# Side-chain swaps in a minibinder for glycine cleavage system H protein

The starting design is a 66-residue minibinder that lays two helices against its target, a bacterial glycine cleavage system H protein.

Target sequence: MSQTRFTEDHEWIKTEGDGPATVGITPYAAEQLGDVVFVELPEVGKSFKKGDEIAVVESVKAASEIYAPVSGKVVEVNGALEDAPGKVNEDAHGAGWFFKLEVADASELDALMDEAAYQKHVD

Starting design: RSFREFAMEPLHELLAPHQARFAEIEAMGEGEEAERLKEEALGAMLRDVARYKREMKRLKAELRAQ

In silico complex, binder last:
């Protein structure tokens, strides 16, 4: 069973069963940034707390910080973004994913927005 | 040891002129000329990112050789 939750800062986090959660930014965020040219991803093995800066996106318009949507340990990063950062614009929920977290506190997921709430947030 | 902490050109400073150029093109409004210029600006920006990455790789290798 998969579930996607959203932050007020336009991160998405997708859980699939008991495996690590996948994190990226929404199509709305990618559109607001414009063409993404560089992504600074976190170090695999490092732990972060909810709200910590965990990545940076550089676009034709600006740099933007990405914040950890929940507390956890980084277990994987999307190496494809090193050579093809535009995947963030092209497929924000798919090939444009940023990193995977081993979630430390699953209750933090319950506090995040579902898709309906997020759609209302960006309206 | 600490010279590495501020020896490298920050990526943000490298990209700021490109972001300024993009803003100038956006101010022109939509059209074929604006789209062509955006493609050129993006290409130039990506070339500078590639140069930055090569330099960072070179410096990482130099550090490991110490």
């Amino acid at each position: 069973m998969s579930q996607t939750r959203f932050t007020e800062d336009h991160e998405w986090i997708k859980t699939e069963g008991d495996g690590p959660a996948t994190v990226g930014i929404t199509p709305y965020a990618a559109e607001q940034l414009g063409d993404v040219v560089f992504v600074e991803l976190p170090e695999v093995g490092k732990s972060f707390k909810k709200g910590d800066e965990i990545a940076v996106v550089e676009s034709v318009k600006a740099a933007s910080e990405i914040y950890a949507p929940v507390s956890g340990k980084v277990v994987e990063v999307n190496g494809a973004l090193e050579d093809a950062p535009g995947k963030v614009n092209e497929d924000a929920h798919g090939a444009g994913w940023f990193f995977k977290l081993e979630v430390a506190d699953a209750s933090e997921l319950d506090a995040l927005m579902d898709e309906a709430a997020y759609q209302k947030h960006v309206d | 040891r600490s010279f590495r902490e501020f020896a490298m050109e920050p990526l943000h400073e490298l990209l700021a002129p490109h972001q300024a150029r993009f803003a100038e093109i956006e101010a022109m409004g939509e059209g074929e000329e604006a789209e062509r210029l955006k493609e050129e600006a993006l290409g130039a920006m990506l070339r500078d990112v590639a140069r930055y990455k090569r330099e960072m790789k070179r410096l990482k290798a130099e550090l490991r050789a110490q």

On the binder's first helix, L11 rests against target F38 and E58, L15 against target E58, and F22 against target V60. Binder Q19 hydrogen-bonds to the backbone of target S59 and lies along the following loop of V60, K61 and A62. On the second helix, M45, L46 and V49 gather around target V37, with M45 also reaching target V60 and V49 reaching target F38. Binder K53 leans on target F38 and hydrogen-bonds to the backbone of target E82.

All structures here are computed, and every verdict on binding is a prediction from a modeled interface, not a measurement. Each step alters the working design, the best binder so far.

## Step 1: Q19V + L42H

Problem: What happens with valine at position 19 in the first helix and histidine at 42 in the second?

Solution: Predicted affinity falls sharply, and the starting design stays. The variant has no reliable placement on the target. Valine cannot make glutamine's hydrogen bond to target S59, a plausible cost, but the simultaneous loss of L42, which grazed target D35, V37 and V60, may also matter.

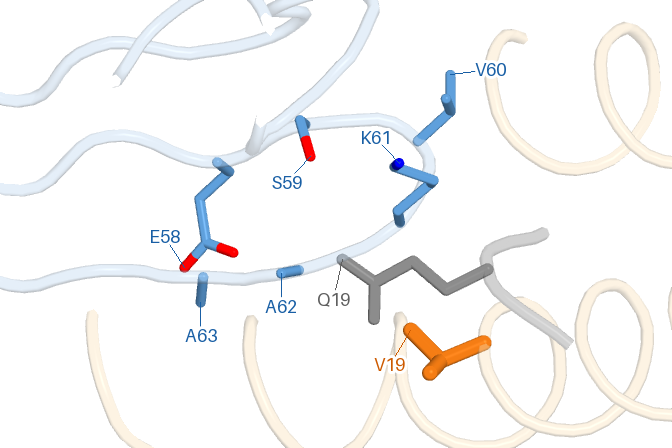
Q19V beside target E58 to A63, with the old side chain gray, the new one orange and target residues blue. In every panel, a dashed line is a polar contact in that particular model; the discussion ignores those that don't recur across predictions.

## Step 2: F22Y + L46Y

Problem: How does the binder fare with a new tyrosine on each helix?

Solution: Predicted affinity is about the same, and the pair is not kept. Y22 still meets target V60, and Y46 takes over leucine's contact with target V37. Both valines seem to accept an aromatic neighbor, with no evident benefit from the added hydroxyls.

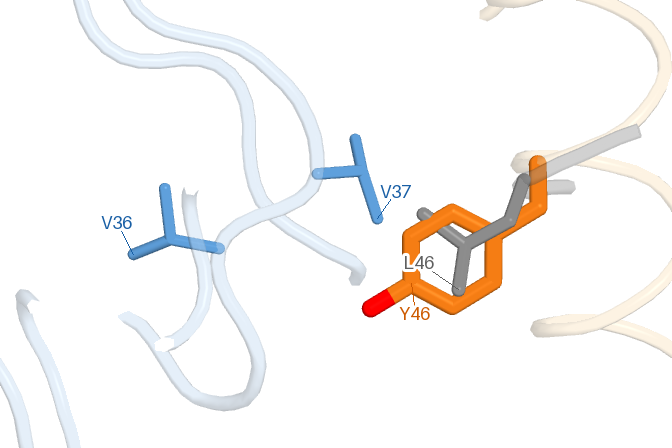
L46Y with target V36 and V37.

## Step 3: Q19R + Y52W

Problem: What follows from arginine at 19 and a larger ring at 52 in the second helix?

Solution: The pair is predicted to stabilize the complex, and both swaps enter the working design. R19 keeps the hydrogen bond to the backbone of target S59, adds one to that of A62, and forms a salt bridge with target E58. Its long, positive side chain suits an acid beside exposed backbone. W52 settles against target F38, which tyrosine only brushed. Either swap could contribute.

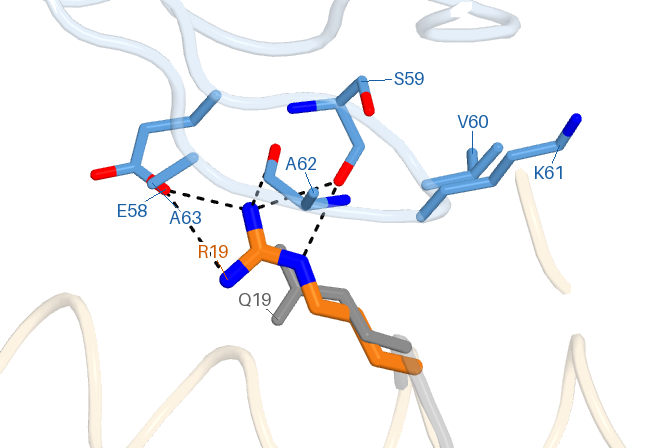
Q19R with target E58 to A63.

## Step 4: K53N

Problem: Does it matter if this second-helix lysine becomes a shorter, neutral asparagine?

Solution: Predicted affinity hardly moves, so K53 stays. Asparagine only skims target F38 and E82, giving up lysine's packing and hydrogen bond. Binder K57 now meets target E82, which may compensate.

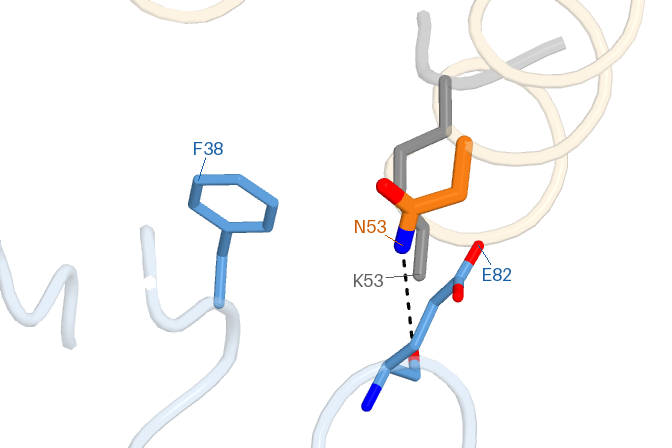
K53N with target F38 and E82.

## Step 5: R19Y + V49A

Problem: What is the effect of tyrosine at 19 together with alanine at 49 in the second helix?

Solution: This is a far poorer predicted binder, and both swaps are dropped. No dependable bound arrangement emerges. Tyrosine cannot reproduce the salt bridge to target E58, and alanine offers less surface than valine did to target V37 and F38. The two effects cannot be separated.

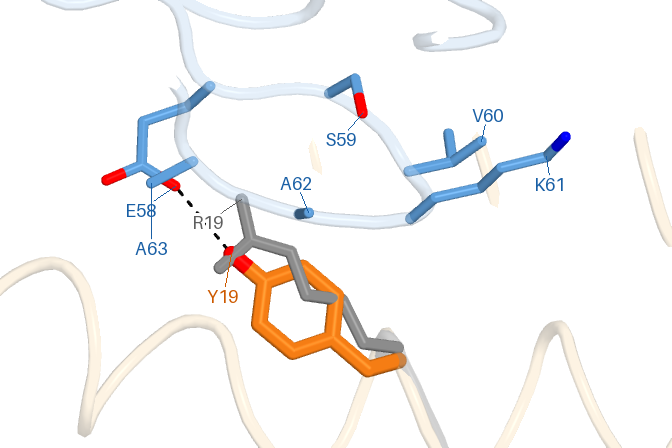
R19Y with target E58 to A63.

## Step 6: W52F

Problem: How does the complex respond to a smaller ring at 52?

Solution: Its predicted stability is essentially unchanged, and W52 remains. Phenylalanine loses tryptophan's steady contact with target F38 at no apparent cost. This suggests that R19 supplies much of the gain in step 3, although Q19R is never tested alone.

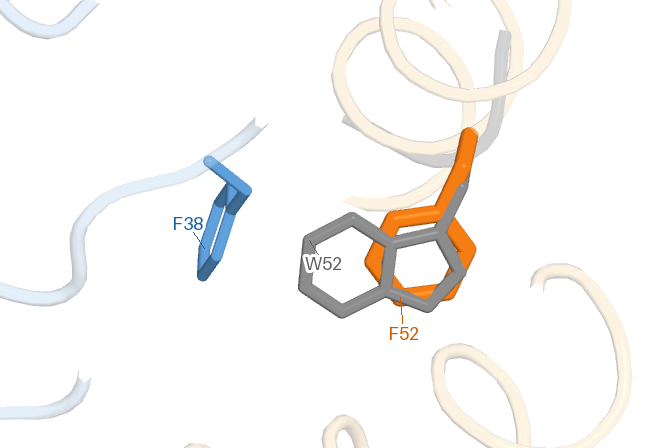
W52F with target F38.

## Step 7: R19T

Problem: What does a small, polar threonine do at 19?

Solution: It is predicted to destabilize the complex, so arginine stays. T19 touches target V60 but loses the salt bridge to target E58 and both backbone hydrogen bonds. A new contact between binder M8 and target V56 does not make up the difference. Polarity without arginine's reach and charge appears insufficient.

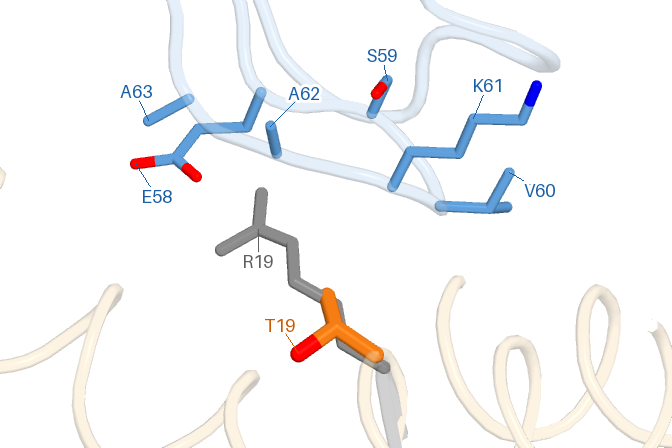
R19T with target E58 to A63.

## Step 8: L42R

Problem: What comes of a positive charge in place of leucine at 42?

Solution: Predicted affinity falls, and L42 is retained. Leucine rests against target D35 in the working design. Arginine keeps that contact and adds a salt bridge, while binder R4 gains a contact with target A55. These gains do not explain the loss, though stripping water from the charges might cost more than pairing them returns.

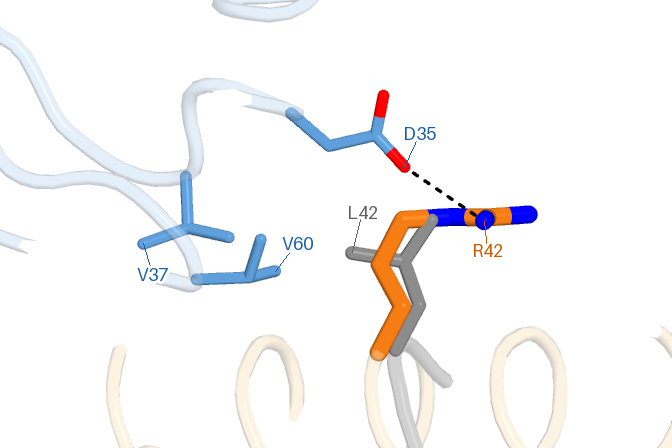
L42R with target D35, V37 and V60.

## Step 9: A41L

Problem: Does enlarging this second-helix alanine to leucine change anything?

Solution: Predicted affinity rises, and L41 joins the working design. Neither residue holds a steady contact with the target, but binder F22 now reaches target K61 as well as V60. The effect is presumably indirect, perhaps through how the helices sit together.

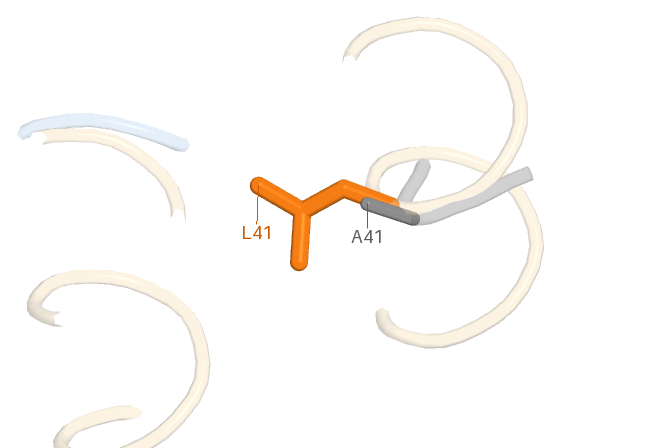
A41L, with no target residue near enough to draw.

## Step 10: H12R + K53A

Problem: What results from arginine at 12 in the first helix combined with alanine at 53?

Solution: The variant is a comparable predicted binder and is set aside. Histidine only grazed target E58 and A63, whereas R12 forms a salt bridge with that glutamate. Meanwhile, A53 loses lysine's contacts with target F38 and E82, and binder L11 leaves target E58. Gains and losses may cancel, or each may be small.

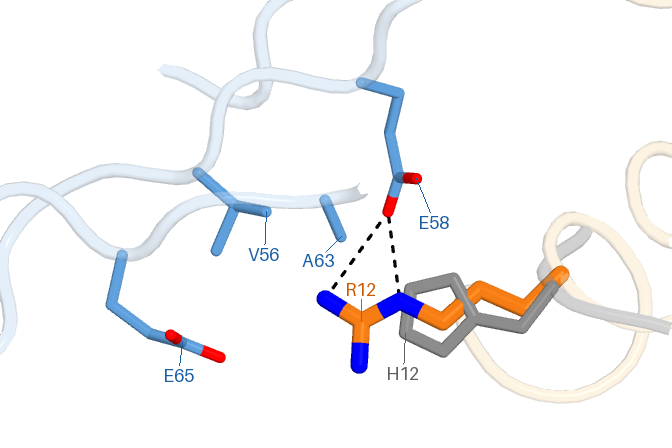
H12R with target V56, E58, A63 and E65.

## Step 11: L11Y + L42I

Problem: How do tyrosine at 11 in the first helix and isoleucine at 42 compare with the two leucines?

Solution: They are predicted to destabilize the complex severely, and both leucines stay. The variant cannot be placed with confidence. Tyrosine may crowd the spot where L11 met target F38 and E58, or isoleucine's branching near the backbone may fit badly beside target D35. Neither swap can be singled out.

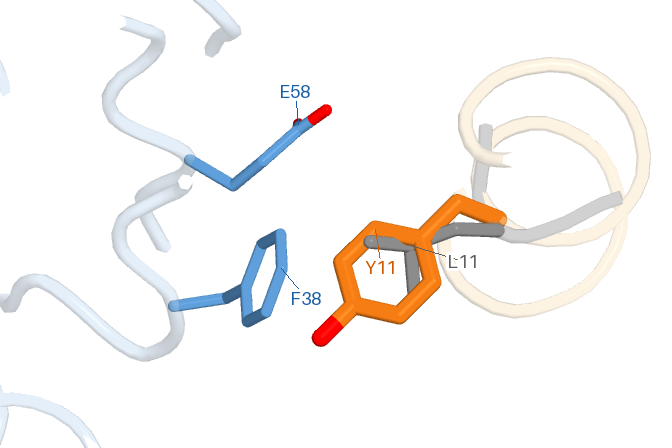
L11Y with target F38 and E58.

## Step 12: F22L

Problem: What happens when phenylalanine at 22 becomes leucine?

Solution: The result is a poorer predicted binder, so F22 stays. Leucine touches the same target residues, V60 and K61, so the partners alone do not explain the drop. A broad, flat ring may cover this loop better, consistent with the tolerance of tyrosine in step 2.

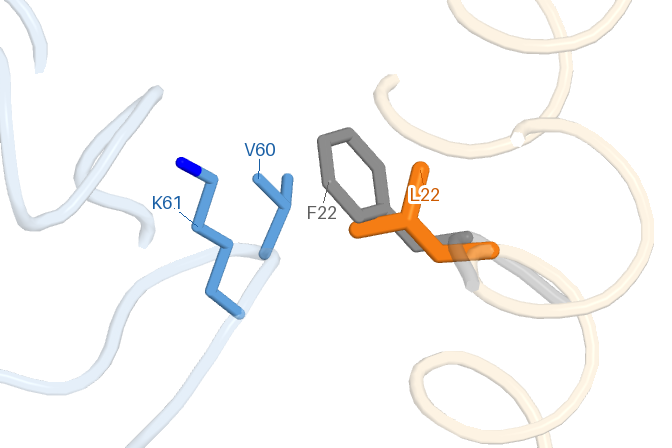
F22L with target V60 and K61.

## Step 13: L15Q

Problem: How does a polar glutamine serve at 15 in the first helix?

Solution: Predicted affinity falls, and the swap is discarded. Leucine lay against target E58, while glutamine only brushes target V37 and E58. Glutamate has a nonpolar stem beneath its charged tip, which leucine may cover more effectively.

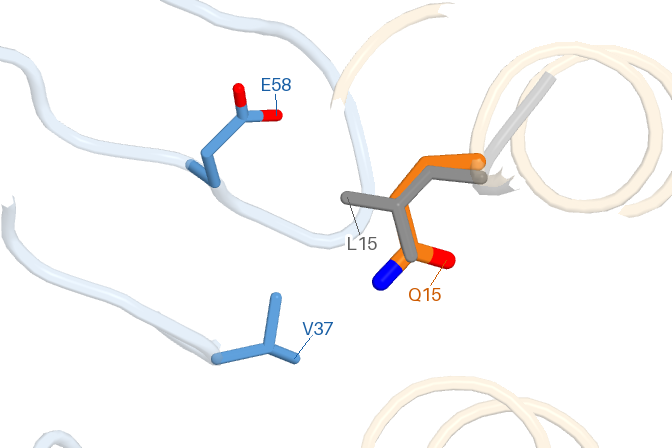
L15Q with target V37 and E58.

## Step 14: K57Q

Problem: What follows from removing the charge at 57 in the second helix?

Solution: Predicted affinity holds level, and K57 remains. Neither lysine nor glutamine contacts the target consistently here, so the charge seems to matter little.

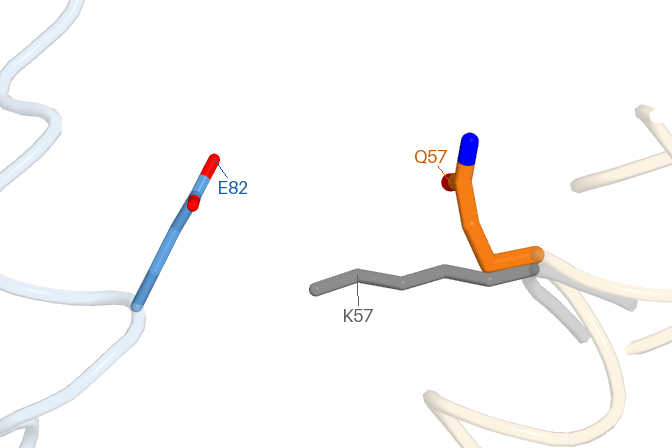
K57Q with target E82.

## Step 15: M8D

Problem: What does an acidic aspartate do in place of methionine at 8 in the first helix?

Solution: It makes little difference to predicted affinity and is not adopted. Neither side chain has a steady target partner in this comparison, which may explain why so large a chemical change is tolerated.

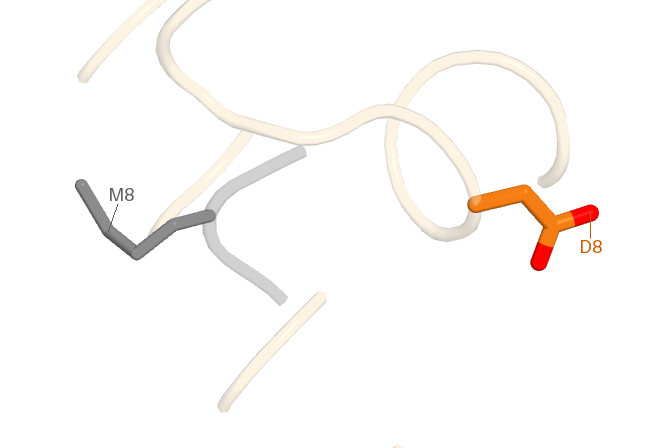
M8D, with the old binder laid onto the new pose and no target residue near enough to draw.

## Step 16: F22M

Problem: How does a flexible methionine compare with phenylalanine at 22?

Solution: The swap is predicted to destabilize the complex, and F22 is kept. Methionine holds on to target V60 but loses target K61. Together with the leucine and tyrosine results, this points to a preference for an aromatic ring.

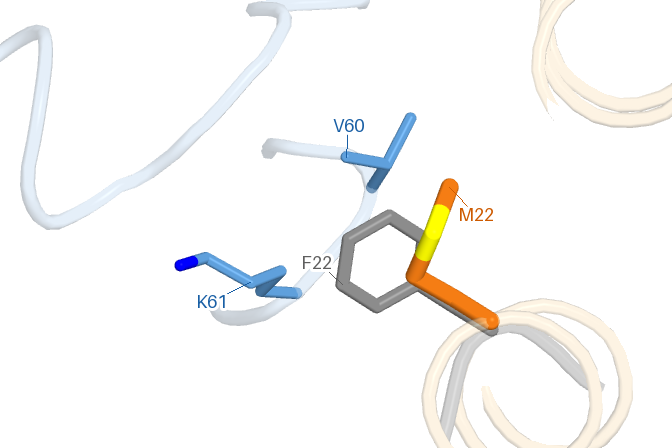
F22M with target V60 and K61.

## Step 17: P10K

Problem: What is the effect of exchanging proline at 10 in the first helix for lysine?

Solution: This is a better predicted binder, and it becomes the working design. Neither residue steadily touches the target, so direct contacts offer no explanation. Proline lacks the backbone hydrogen that helices use for bonding, and replacing it may let the helix present its other side chains more favorably.

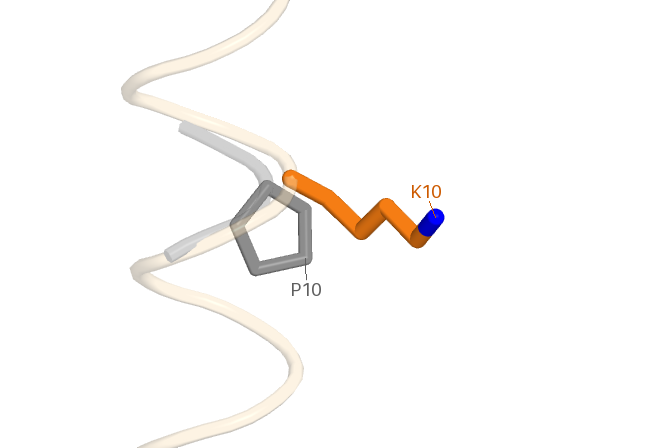
P10K, with no target residue near enough to draw.

## Step 18: H12R

Problem: What does arginine at 12 do on its own?

Solution: Predicted affinity stays about the same, and H12 is retained. In this working design, histidine already hydrogen-bonds to target E58. Arginine replaces that bond with packing and a salt bridge, apparently an even trade, perhaps because binder R19 already pairs with the same acid.

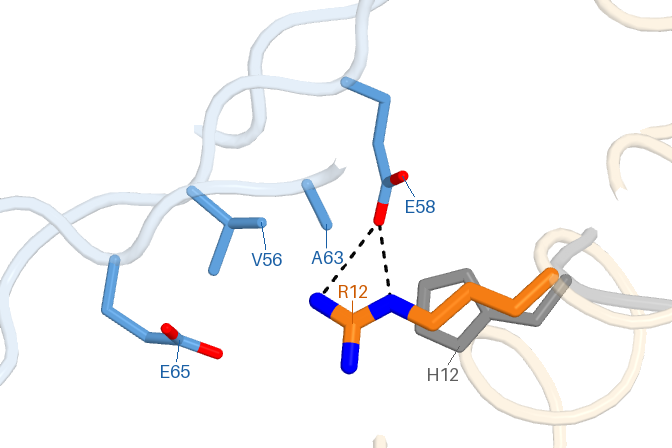
H12R with target V56, E58, A63 and E65.

## The final design: P10K + Q19R + A41L + Y52W

The best design overall carries these four swaps. It is a far better predicted binder than the start, with a confidently modeled interface.

Final sequence: RSFREFAMEKLHELLAPHRARFAEIEAMGEGEEAERLKEELLGAMLRDVARWKREMKRLKAELRAQ

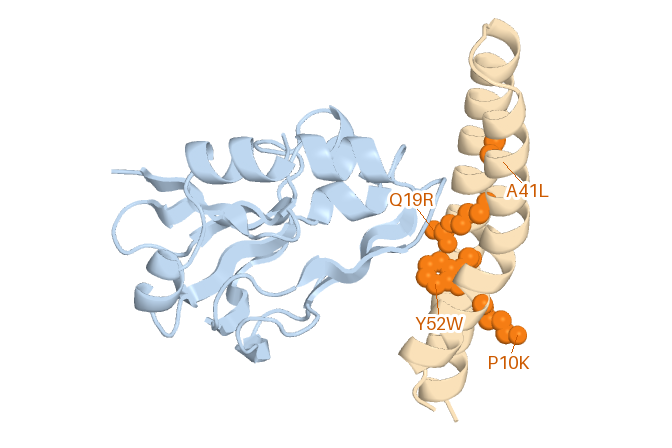
The whole final complex, with the target pale blue, the binder pale orange and side chains that differ from the start as orange spheres.

## What this target wants from a binder

Along target E58 to A62, the predictions favor three binder side chains: arginine at 19 to pair with the acid and bond to the backbone, an aromatic ring at 22 over target V60 and K61, and leucine at 15 against target E58. In the final model, binder H12 also hydrogen-bonds to target E58, and binder R4 forms a salt bridge with target E40.

Target V37 and F38 are covered by nonpolar binder residues L11, M45, L46, V49 and W52, although only the last is tested alone, and it can shrink to phenylalanine. Binder positions 8, 12, 53 and 57 tolerate the swaps tried. Away from direct contact, the predictions favor leucine over alanine at 41 and lysine over proline at 10.

They disfavor threonine at 19, leucine or methionine at 22, glutamine at 15, and arginine at 42 despite its salt bridge. The largest predicted losses come from Q19V + L42H, R19Y + V49A and L11Y + L42I, so the cautious choice is to keep binder L11, R19, L42 and V49.